# Nanobody changes at a helical surface of a viral metagenome protein

The target is a protein from a viral metagenome, annotated as containing a globin family profile domain; the sequence used here may be just one domain of it. The site is a mostly helical surface, formed chiefly by an acidic stretch near the N terminus and a helix near the C terminus that mixes hydrophobic and charged side chains.

Target sequence: MSETDILIEFKTSLINFFDELIDQFPNEGDLIVIRIFLKDQIPIKDIMDIFLLKINKDDQHLKKMVKERNESFFLDHNIFDSLGRDRINHFKKIWRSGNLDQEDKLVIWKWVDLFIHISDKYVKAKNP

The binder is a nanobody (VHH) of 112 residues, with this starting sequence: EVQLVESGGGLVQAGGSLRLSCVASGITFRFSEMAWYRQPPGNERDWVATIGSFYYYYADSVKGRFTVSRDNAKNTLYLQMNSLEPEDTATYYCWDGMDLIWGQGTLVTVSS

Modelled complex:
């Protein structure tokens, strides 16, 4: 699987995640803006580079907190803060809204696991 | 514990049809994403199709011939394969993107 194929997989997975959120929260216009931004406004490699920068920061501290399902840390330092450029706290608002149950939150954590998994494939493909 | 069990593979003549099933246990299909991959003999595993709650995508090589679907009541993922060609010969794997697990695979052989 080529580096380009993995980048396409990563971008597609992010868009699919936001599409799932939009389906569940159709009145959250900020989600739609983020989805359009990811699809049309950011080069595919930059999406991955920004994600890797965040997940590897501070000796992979964010990655460790995701593994632990540390909700408090995630809401203050999550990997999605820069995806919408000026859309700080969008996930924080949804997460705290009371419209997500614990099963929903677990599925969101599993989506983050998937994004990390794909990013690990990308790093391995660059450094065989 | 999450488990994926594929079935429905076998020998089929070119131009024929086959339906693969993947029964998932321990999965909630709400908000989830699953996929089919295939591994031709002596080759790497290739993506075939992806399905979420309301979206689906196909590799160009199977568009118009394959249809992915899901039955949430049965926790079952399907791949309907029509107009099969010898190049479709592979072991077909179910992939759960939420739990990062593979099924054991089911062999499809398409004879000329």
């Amino acid at each position: 699987m080529s580096e380009t194929d993995i980048l396409i997989e990563f971008k597609t997975s992010l868009i699919n995640f936001f599409d799932e959120l939009i389906d569940q929260f159709p009145n959250e216009g900020d989600l739609i803006v983020i989805r359009i931004f990811l699809k049309d406004q950011i080069p595919i490699k930059d999406i991955m580079d920004i994600f890797l920068l965040k997940i590897n920061k501070d000796d992979q501290h964010l990655k460790k907190m995701v593994k632990e399902r540390n909700e408090s840390f995630f809401l203050d330092h999550n990997i999605f803060d820069s995806l919408g450029r000026d859309r700080i706290n969008h996930f924080k608002k949804i997460w705290r809204s009371g419209n997500l149950d614990q099963e929903d939150k677990l599925v969101i954590w599993k989506w983050v696991d998937l994004f990390i998994h794909i990013s690990d494939k990308y790093v391995k493909a660059k450094n065989p | 514990e999450v488990q994926l069990v594929e079935s429905g593979g076998g020998l089929v003549q070119a131009g024929g049809s086959l339906r693969l099933s993947c029964v998932a246990s321990g999965i909630t299909f709400r908000f989830s994403e699953m996929a089919w991959y295939r591994q031709p003999p002596g080759n790497e595993r290739d993506w075939v199709a992806t399905i979420g709650s309301f979206y689906y995508y196909y590799a160009d090589s199977v568009k118009g011939r394959f249809t992915v679907s899901r039955d949430n009541a049965k926790n079952t993922l399907y791949l309907q394969m029509n107009s099969l060609e010898p190049e479709d010969t592979a072991t077909y794997y179910c992939w759960d993107g939420m739990d990062l697990i593979w099924g054991q695979g089911t062999l499809v052989t398409v004879s000329s």

Residues are numbered sequentially along each chain, so nanobody positions do not follow a standard antibody scheme. All structures and outcomes described here are computed predictions that have not been tested experimentally.

In the starting model, the binder's CDR1 reaches target residues including N16, E20, D104 and W111. CDR2 lies along target N16, D19, E20 and D23, while CDR3 meets the other helix between K110 and H117. Every change is made to the binder, and each round starts from the best design so far and is compared with it.

## Contacts from the three CDR loops

Round 1 makes the change S53→L in CDR2, where the serine hydrogen bonds with target E20 through both side-chain and backbone interactions. The result is a large predicted loss, and the change is dropped. The model cannot place the variant on the target with confidence, so there are no new contacts to read. Leucine has no hydroxyl to offer the carboxylate and brings nonpolar bulk close to it, either of which could be responsible.

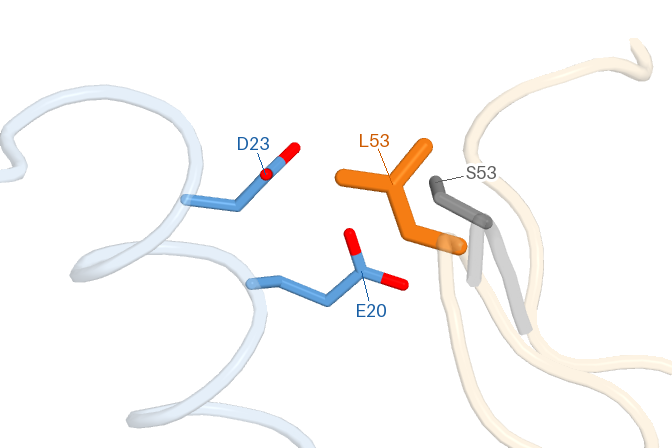
S53→L near target E20 and D23, with the variant laid onto the earlier design's pose; in the close-ups, the old side chain is gray, the new one orange and the target's residues blue. Only one of the repeated predictions is pictured each time, with dashes for its possible hydrogen bonds; the discussion ignores those that don't recur across predictions.

Round 2 turns to CDR3 with L100→G. The leucine rests against target D113, L114 and H117. This too brings a large predicted loss, with no reliable pose, and L100 stays. Glycine removes the whole side chain and makes the backbone more flexible, so the loop probably gives up a hydrophobic hold on this helix.

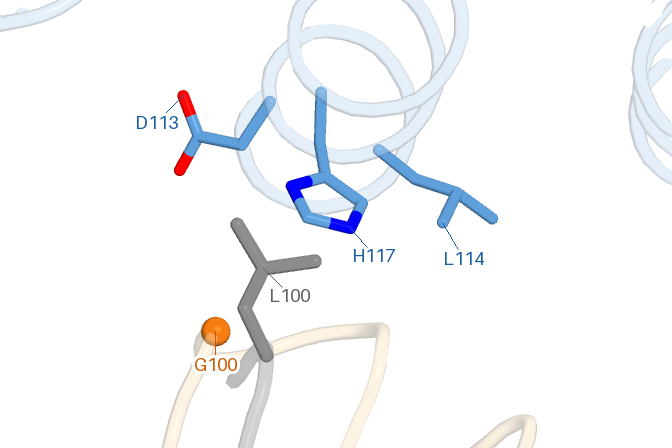
L100→G with target D113, L114 and H117.

In round 3 the change is F31→M in CDR1. The phenylalanine lies against target E20, L21, V107 and I108, and its backbone hydrogen bonds to target W111. A large predicted gain makes this variant the best design so far. The methionine keeps the backbone bond and the contact with V107, but otherwise packs against target Q24 and D104. A flexible, unbranched side chain may settle on this partly polar surface more easily than a rigid ring, although the contacts alone do not explain the size of the gain.

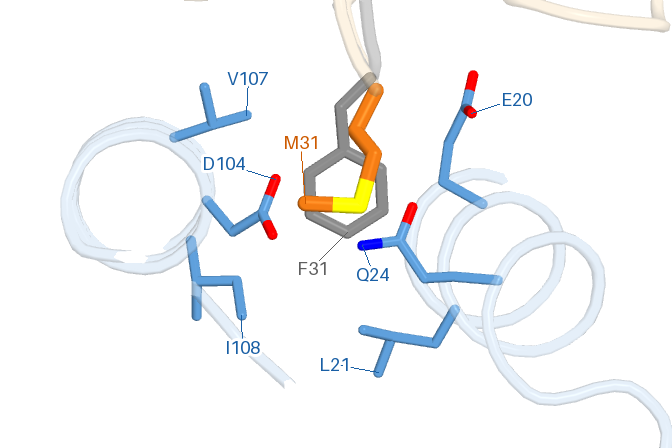
F31→M among target E20, L21, Q24, D104, V107 and I108.

Round 4 tries F54→L in CDR2, at a residue that now packs against target D23. The prediction is essentially unchanged, and F54 is retained. Leucine makes the same contact with D23, which suggests that a sizeable nonpolar side chain can serve here without being aromatic.

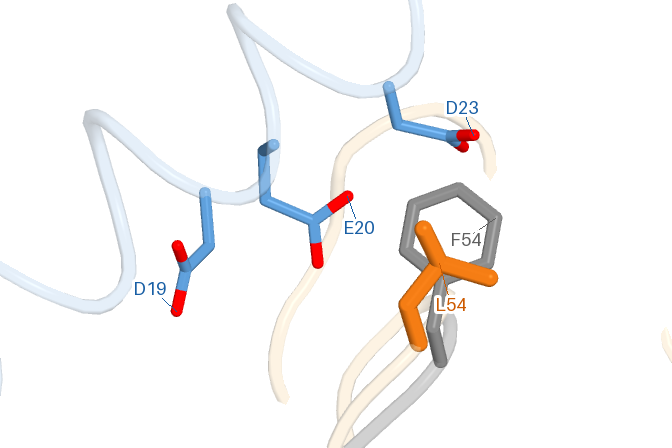
F54→L beside target D19, E20 and D23.

Round 5 tests S53→G, at the serine that still hydrogen bonds to target E20. The variant suffers a large predicted loss and is set aside, having no dependable position on the target. Glycine adds no bulk, so crowding cannot explain both this result and that of leucine. Both lack the hydroxyl, which points to the bond with E20 as a likely contributor, though glycine may also loosen the loop.

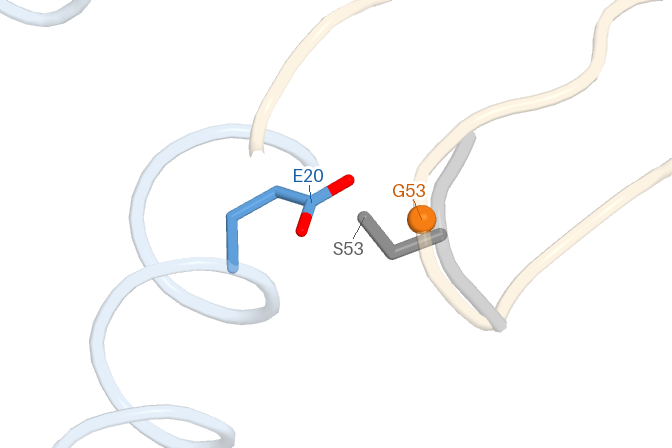
S53→G next to target E20.

Round 6 introduces L100→S, replacing the leucine that covers target D113, L114 and H117. A large predicted loss follows, again without a trustworthy pose, so the leucine remains. Serine does not free the backbone as glycine does, making the missing nonpolar surface the simpler explanation for both results.

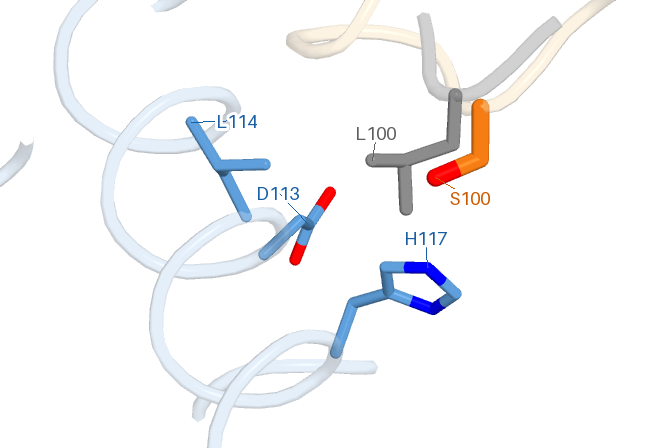
L100→S with target D113, L114 and H117.

Round 7 makes the change G97→L in CDR3, where the glycine only grazes target K110 and L114. The outcome is a large predicted loss, and G97 is kept. No convincing complex emerges. There may be no room for a side chain, or the loop may need a backbone shape that glycine adopts most readily. Sparse contact with the target does not necessarily make a position free to vary.

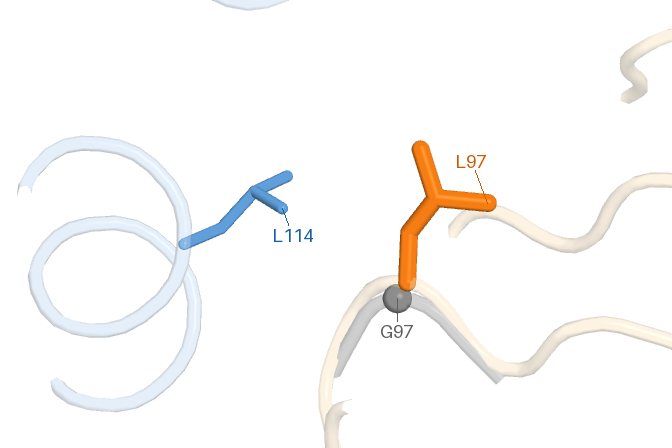
G97→L near target L114.

## The surface around target N16 and W111

Round 8 brings E33→F to CDR1. The glutamate hydrogen bonds to target N16 and packs against target W111. This change gives a predicted gain and joins M31 in the best design so far. The phenylalanine touches target T12, S13, N16, W111 and L114, spanning both helices of the site. A ring plausibly fills this uncharged patch better than a carboxylate, which is costly to bury and adds negative charge near an acidic helix.

The contacts shift elsewhere as well. In the binder's framework, Y37 gains a hydrogen bond to target E9 and W47 packs against target M1. Binder R30 now touches target V107 but loses its salt bridges to D101 and D104, and M31 loses its backbone bond to target W111. The design thus improves even while giving up several polar interactions.

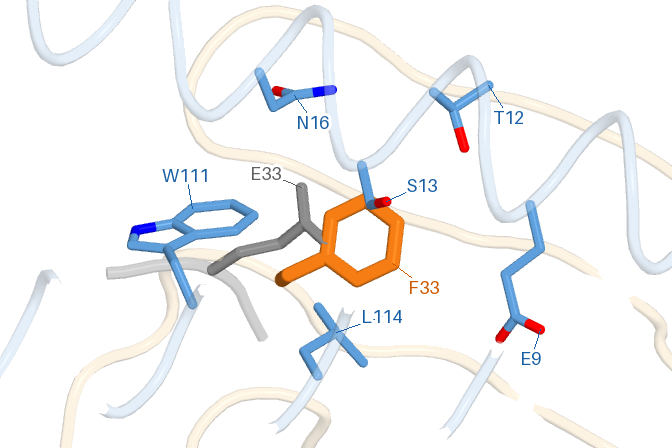
E33→F with target E9, T12, S13, N16, W111 and L114.

In round 9, M98→L alters a CDR3 residue that packs against target K110 and W111. There is neither a clear predicted gain nor a clear loss, and M98 stays. Leucine touches the same residues, although the bond from binder Y37 to target E9 disappears. Either hydrophobic side chain seems able to lie against the tryptophan ring and the aliphatic part of the lysine.

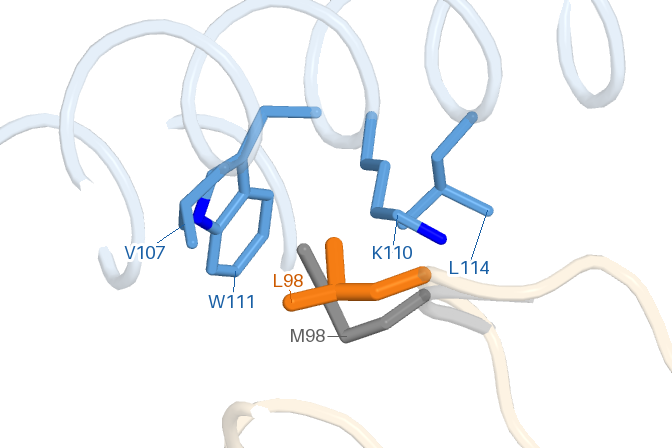
M98→L near target V107, K110, W111 and L114.

Round 10 combines S32→L + Y55→N + Y56→T. In CDR1, S32 hydrogen bonds to target E20. In CDR2, Y55 packs against target I15 and D19 and hydrogen bonds to D19 and R35, while Y56 has no consistent contact with the target. Together the changes yield a predicted gain, and all three are carried forward.

L32 only brushes target E20, V107 and W111, N55 keeps a hydrogen bond to target D19, and T56 remains out of steady contact. In the framework, binder E44 gains a hydrogen bond to the backbone of target M1, W47 moves from M1 to target I8, and D46 comes close to the like-charged target D5. Binder R30 leaves target V107, and S53 loses a backbone bond to target N16. Smaller CDR2 side chains may let the nanobody sit differently, but the contacts give no clear reason for the gain, and no single change can be credited.

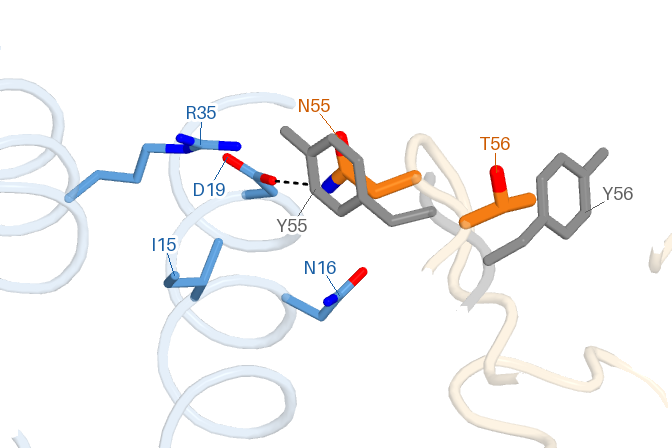
Y55→N + Y56→T with target I15, N16, D19 and R35.

## CDR2 at the acidic patch and CDR3 at the L114 helix

Round 11 tries L100→H, with the leucine still lying on target D113, L114 and H117. The model predicts a large loss and finds no well-defined pose, so the change is discarded. Histidine is much bigger than glycine or serine, but it is polar. Size alone therefore seems insufficient, and hydrophobic character is what all three replacements lack.

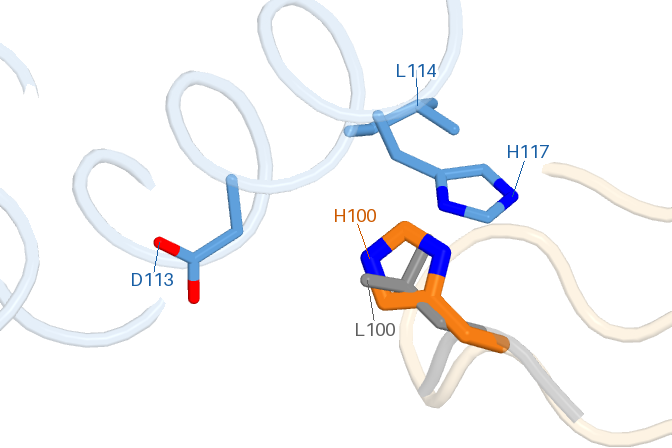
L100→H with target D113, L114 and H117.

Round 12 applies S53→R to the serine that hydrogen bonds with target E20. It produces a large predicted loss, and the serine is kept. The arginine does pack against E20 and forms salt bridges with target E20 and D23. However, binder Y57 loses its hydrogen bond to target N16, binder E44 loses its bond to target M1, and binder D46 moves away from target D5. The long side chain may shift the nanobody at a cost that its complementary charge does not repay.

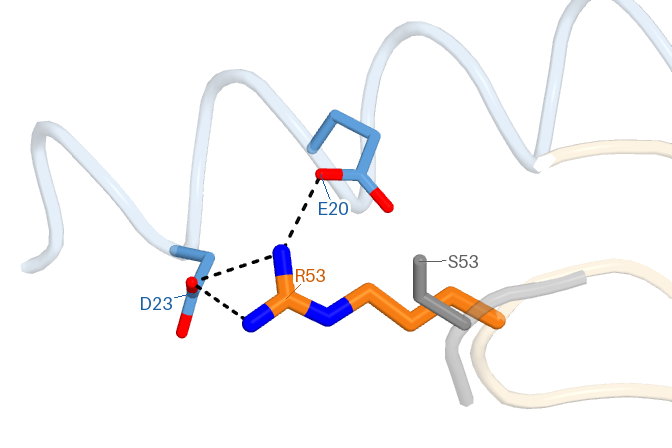
S53→R beside target E20 and D23.

Round 13 joins S53→R + M98→L + L100→F. Beforehand, S53 bonds to target E20, M98 rests on target W111, and L100 covers target D113, L114 and H117. The combination is a large predicted loss and is not adopted. Its placement on the target is too uncertain to interpret. R53 was unfavorable alone and could account for the result, whereas L98 was neutral in an earlier design; the effect of F100 cannot be separated.

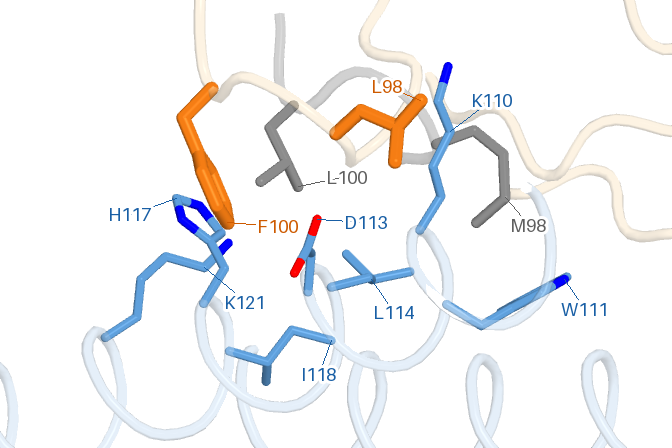
M98→L + L100→F, with the variant laid onto the earlier design's pose, near target K110, W111, D113, L114, H117, I118 and K121.

Round 14 makes the change F54→Q, at a ring that now lies across target D19, E20 and D23. The predicted loss is large, and F54 stays. Glutamine makes only faint contact with D19 and D23, while binder W47 leaves target I8 and binder D46 draws away from target D5. Given that leucine was tolerated, this position appears to need nonpolar bulk. Acidic side chains have methylene groups to pack against, so they do not always call for a polar partner.

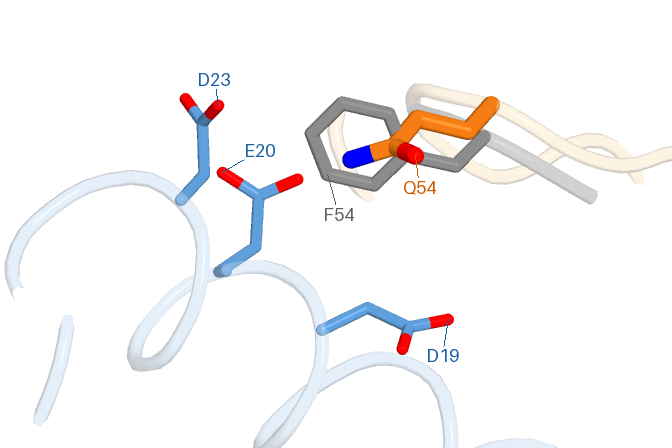
F54→Q beside target D19, E20 and D23.

Round 15 combines S53→R + Y57→G + L100→F. S53 bonds to target E20, Y57 in CDR2 packs against target T12 and hydrogen bonds to N16, and L100 sits on target D113, L114 and H117. The prediction comes out about level, leaving the best design so far in place.

R53 again forms salt bridges with target E20 and D23, G57 hardly reaches target T12, and F100 keeps the leucine's partners. Binder Y37 gains a hydrogen bond to target K121, and binder W47 and T50 pack against target E9 and T12, respectively. Binder E44 and D46 leave target M1 and D5. Since R53 alone was a large loss, the accompanying changes appear to compensate. Removing the tyrosine may allow a pose that accommodates arginine, but neither G57 nor F100 is tested alone.

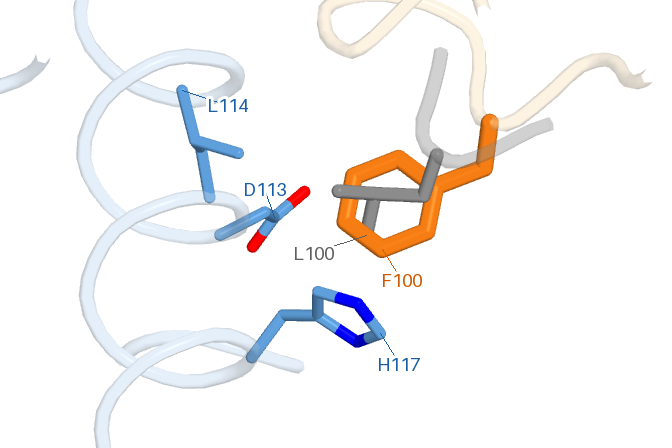
L100→F with target D113, L114 and H117.

Round 16 changes consecutive CDR3 residues with G97→P + M98→I + D99→K. G97 lightly touches target L114, M98 packs against target W111, and D99 forms a salt bridge with target K110. A large predicted loss rules the set out, and no credible pose is found. Proline restricts the backbone, isoleucine branches close to it, and lysine puts a positive charge opposite K110. Any or all of these could be responsible.

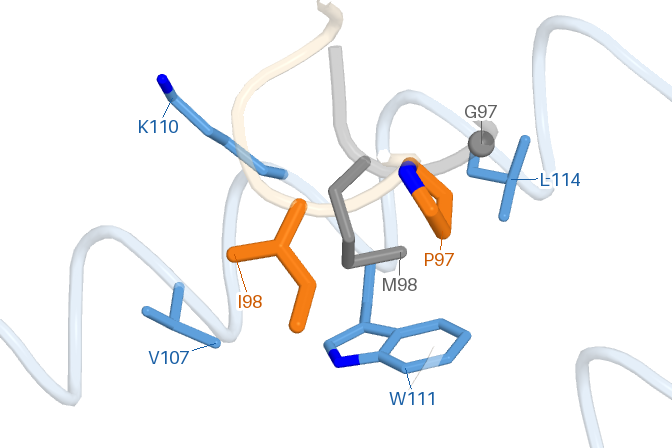
G97→P + M98→I near target V107, K110, W111 and L114.

## The interface as a whole

The best design overall comes from round 10 and carries F31→M + S32→L + E33→F + Y55→N + Y56→T. It represents a large predicted gain over the starting nanobody, and its interface is modelled with confidence.

Final sequence: EVQLVESGGGLVQAGGSLRLSCVASGITFRMLFMAWYRQPPGNERDWVATIGSFNTYYADSVKGRFTVSRDNAKNTLYLQMNSLEPEDTATYYCWDGMDLIWGQGTLVTVSS

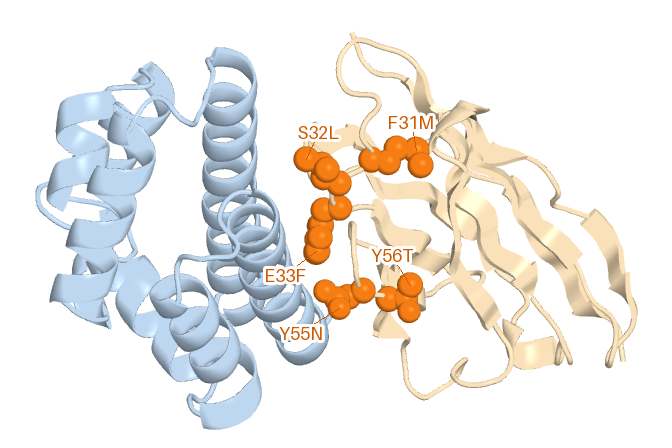
The whole final complex, with the target in pale blue, the binder in pale orange and the side chains that differ from the start as orange spheres.

The predictions favor hydrophobic packing across both helices. Phenylalanine at binder position 33 bridges target T12, S13 and N16 to W111 and L114. Position 100 needs a large nonpolar side chain against target D113, L114 and H117: leucine is best supported, and phenylalanine is tolerated in one combination. Position 98 accepts methionine or leucine on target W111, and position 54 accepts phenylalanine or leucine beside target D23. Methionine is preferred to phenylalanine at position 31, although it is not among the final design's main contacts.

Around this packing, the favored design pairs binder S53 with target E20, N55 with D19, Y57 with N16 and D99 with K110, and rests binder W95 on target H117. Of these, only S53 is probed by single changes, and serine fares best. The predictions argue against small or polar residues at position 100, glutamine at 54, replacing G97, and leucine, glycine or an uncompensated arginine at 53. On this acidic surface, new salt bridges are not enough to produce a predicted gain, and the shape and packing of a side chain appear to matter at least as much as its charge.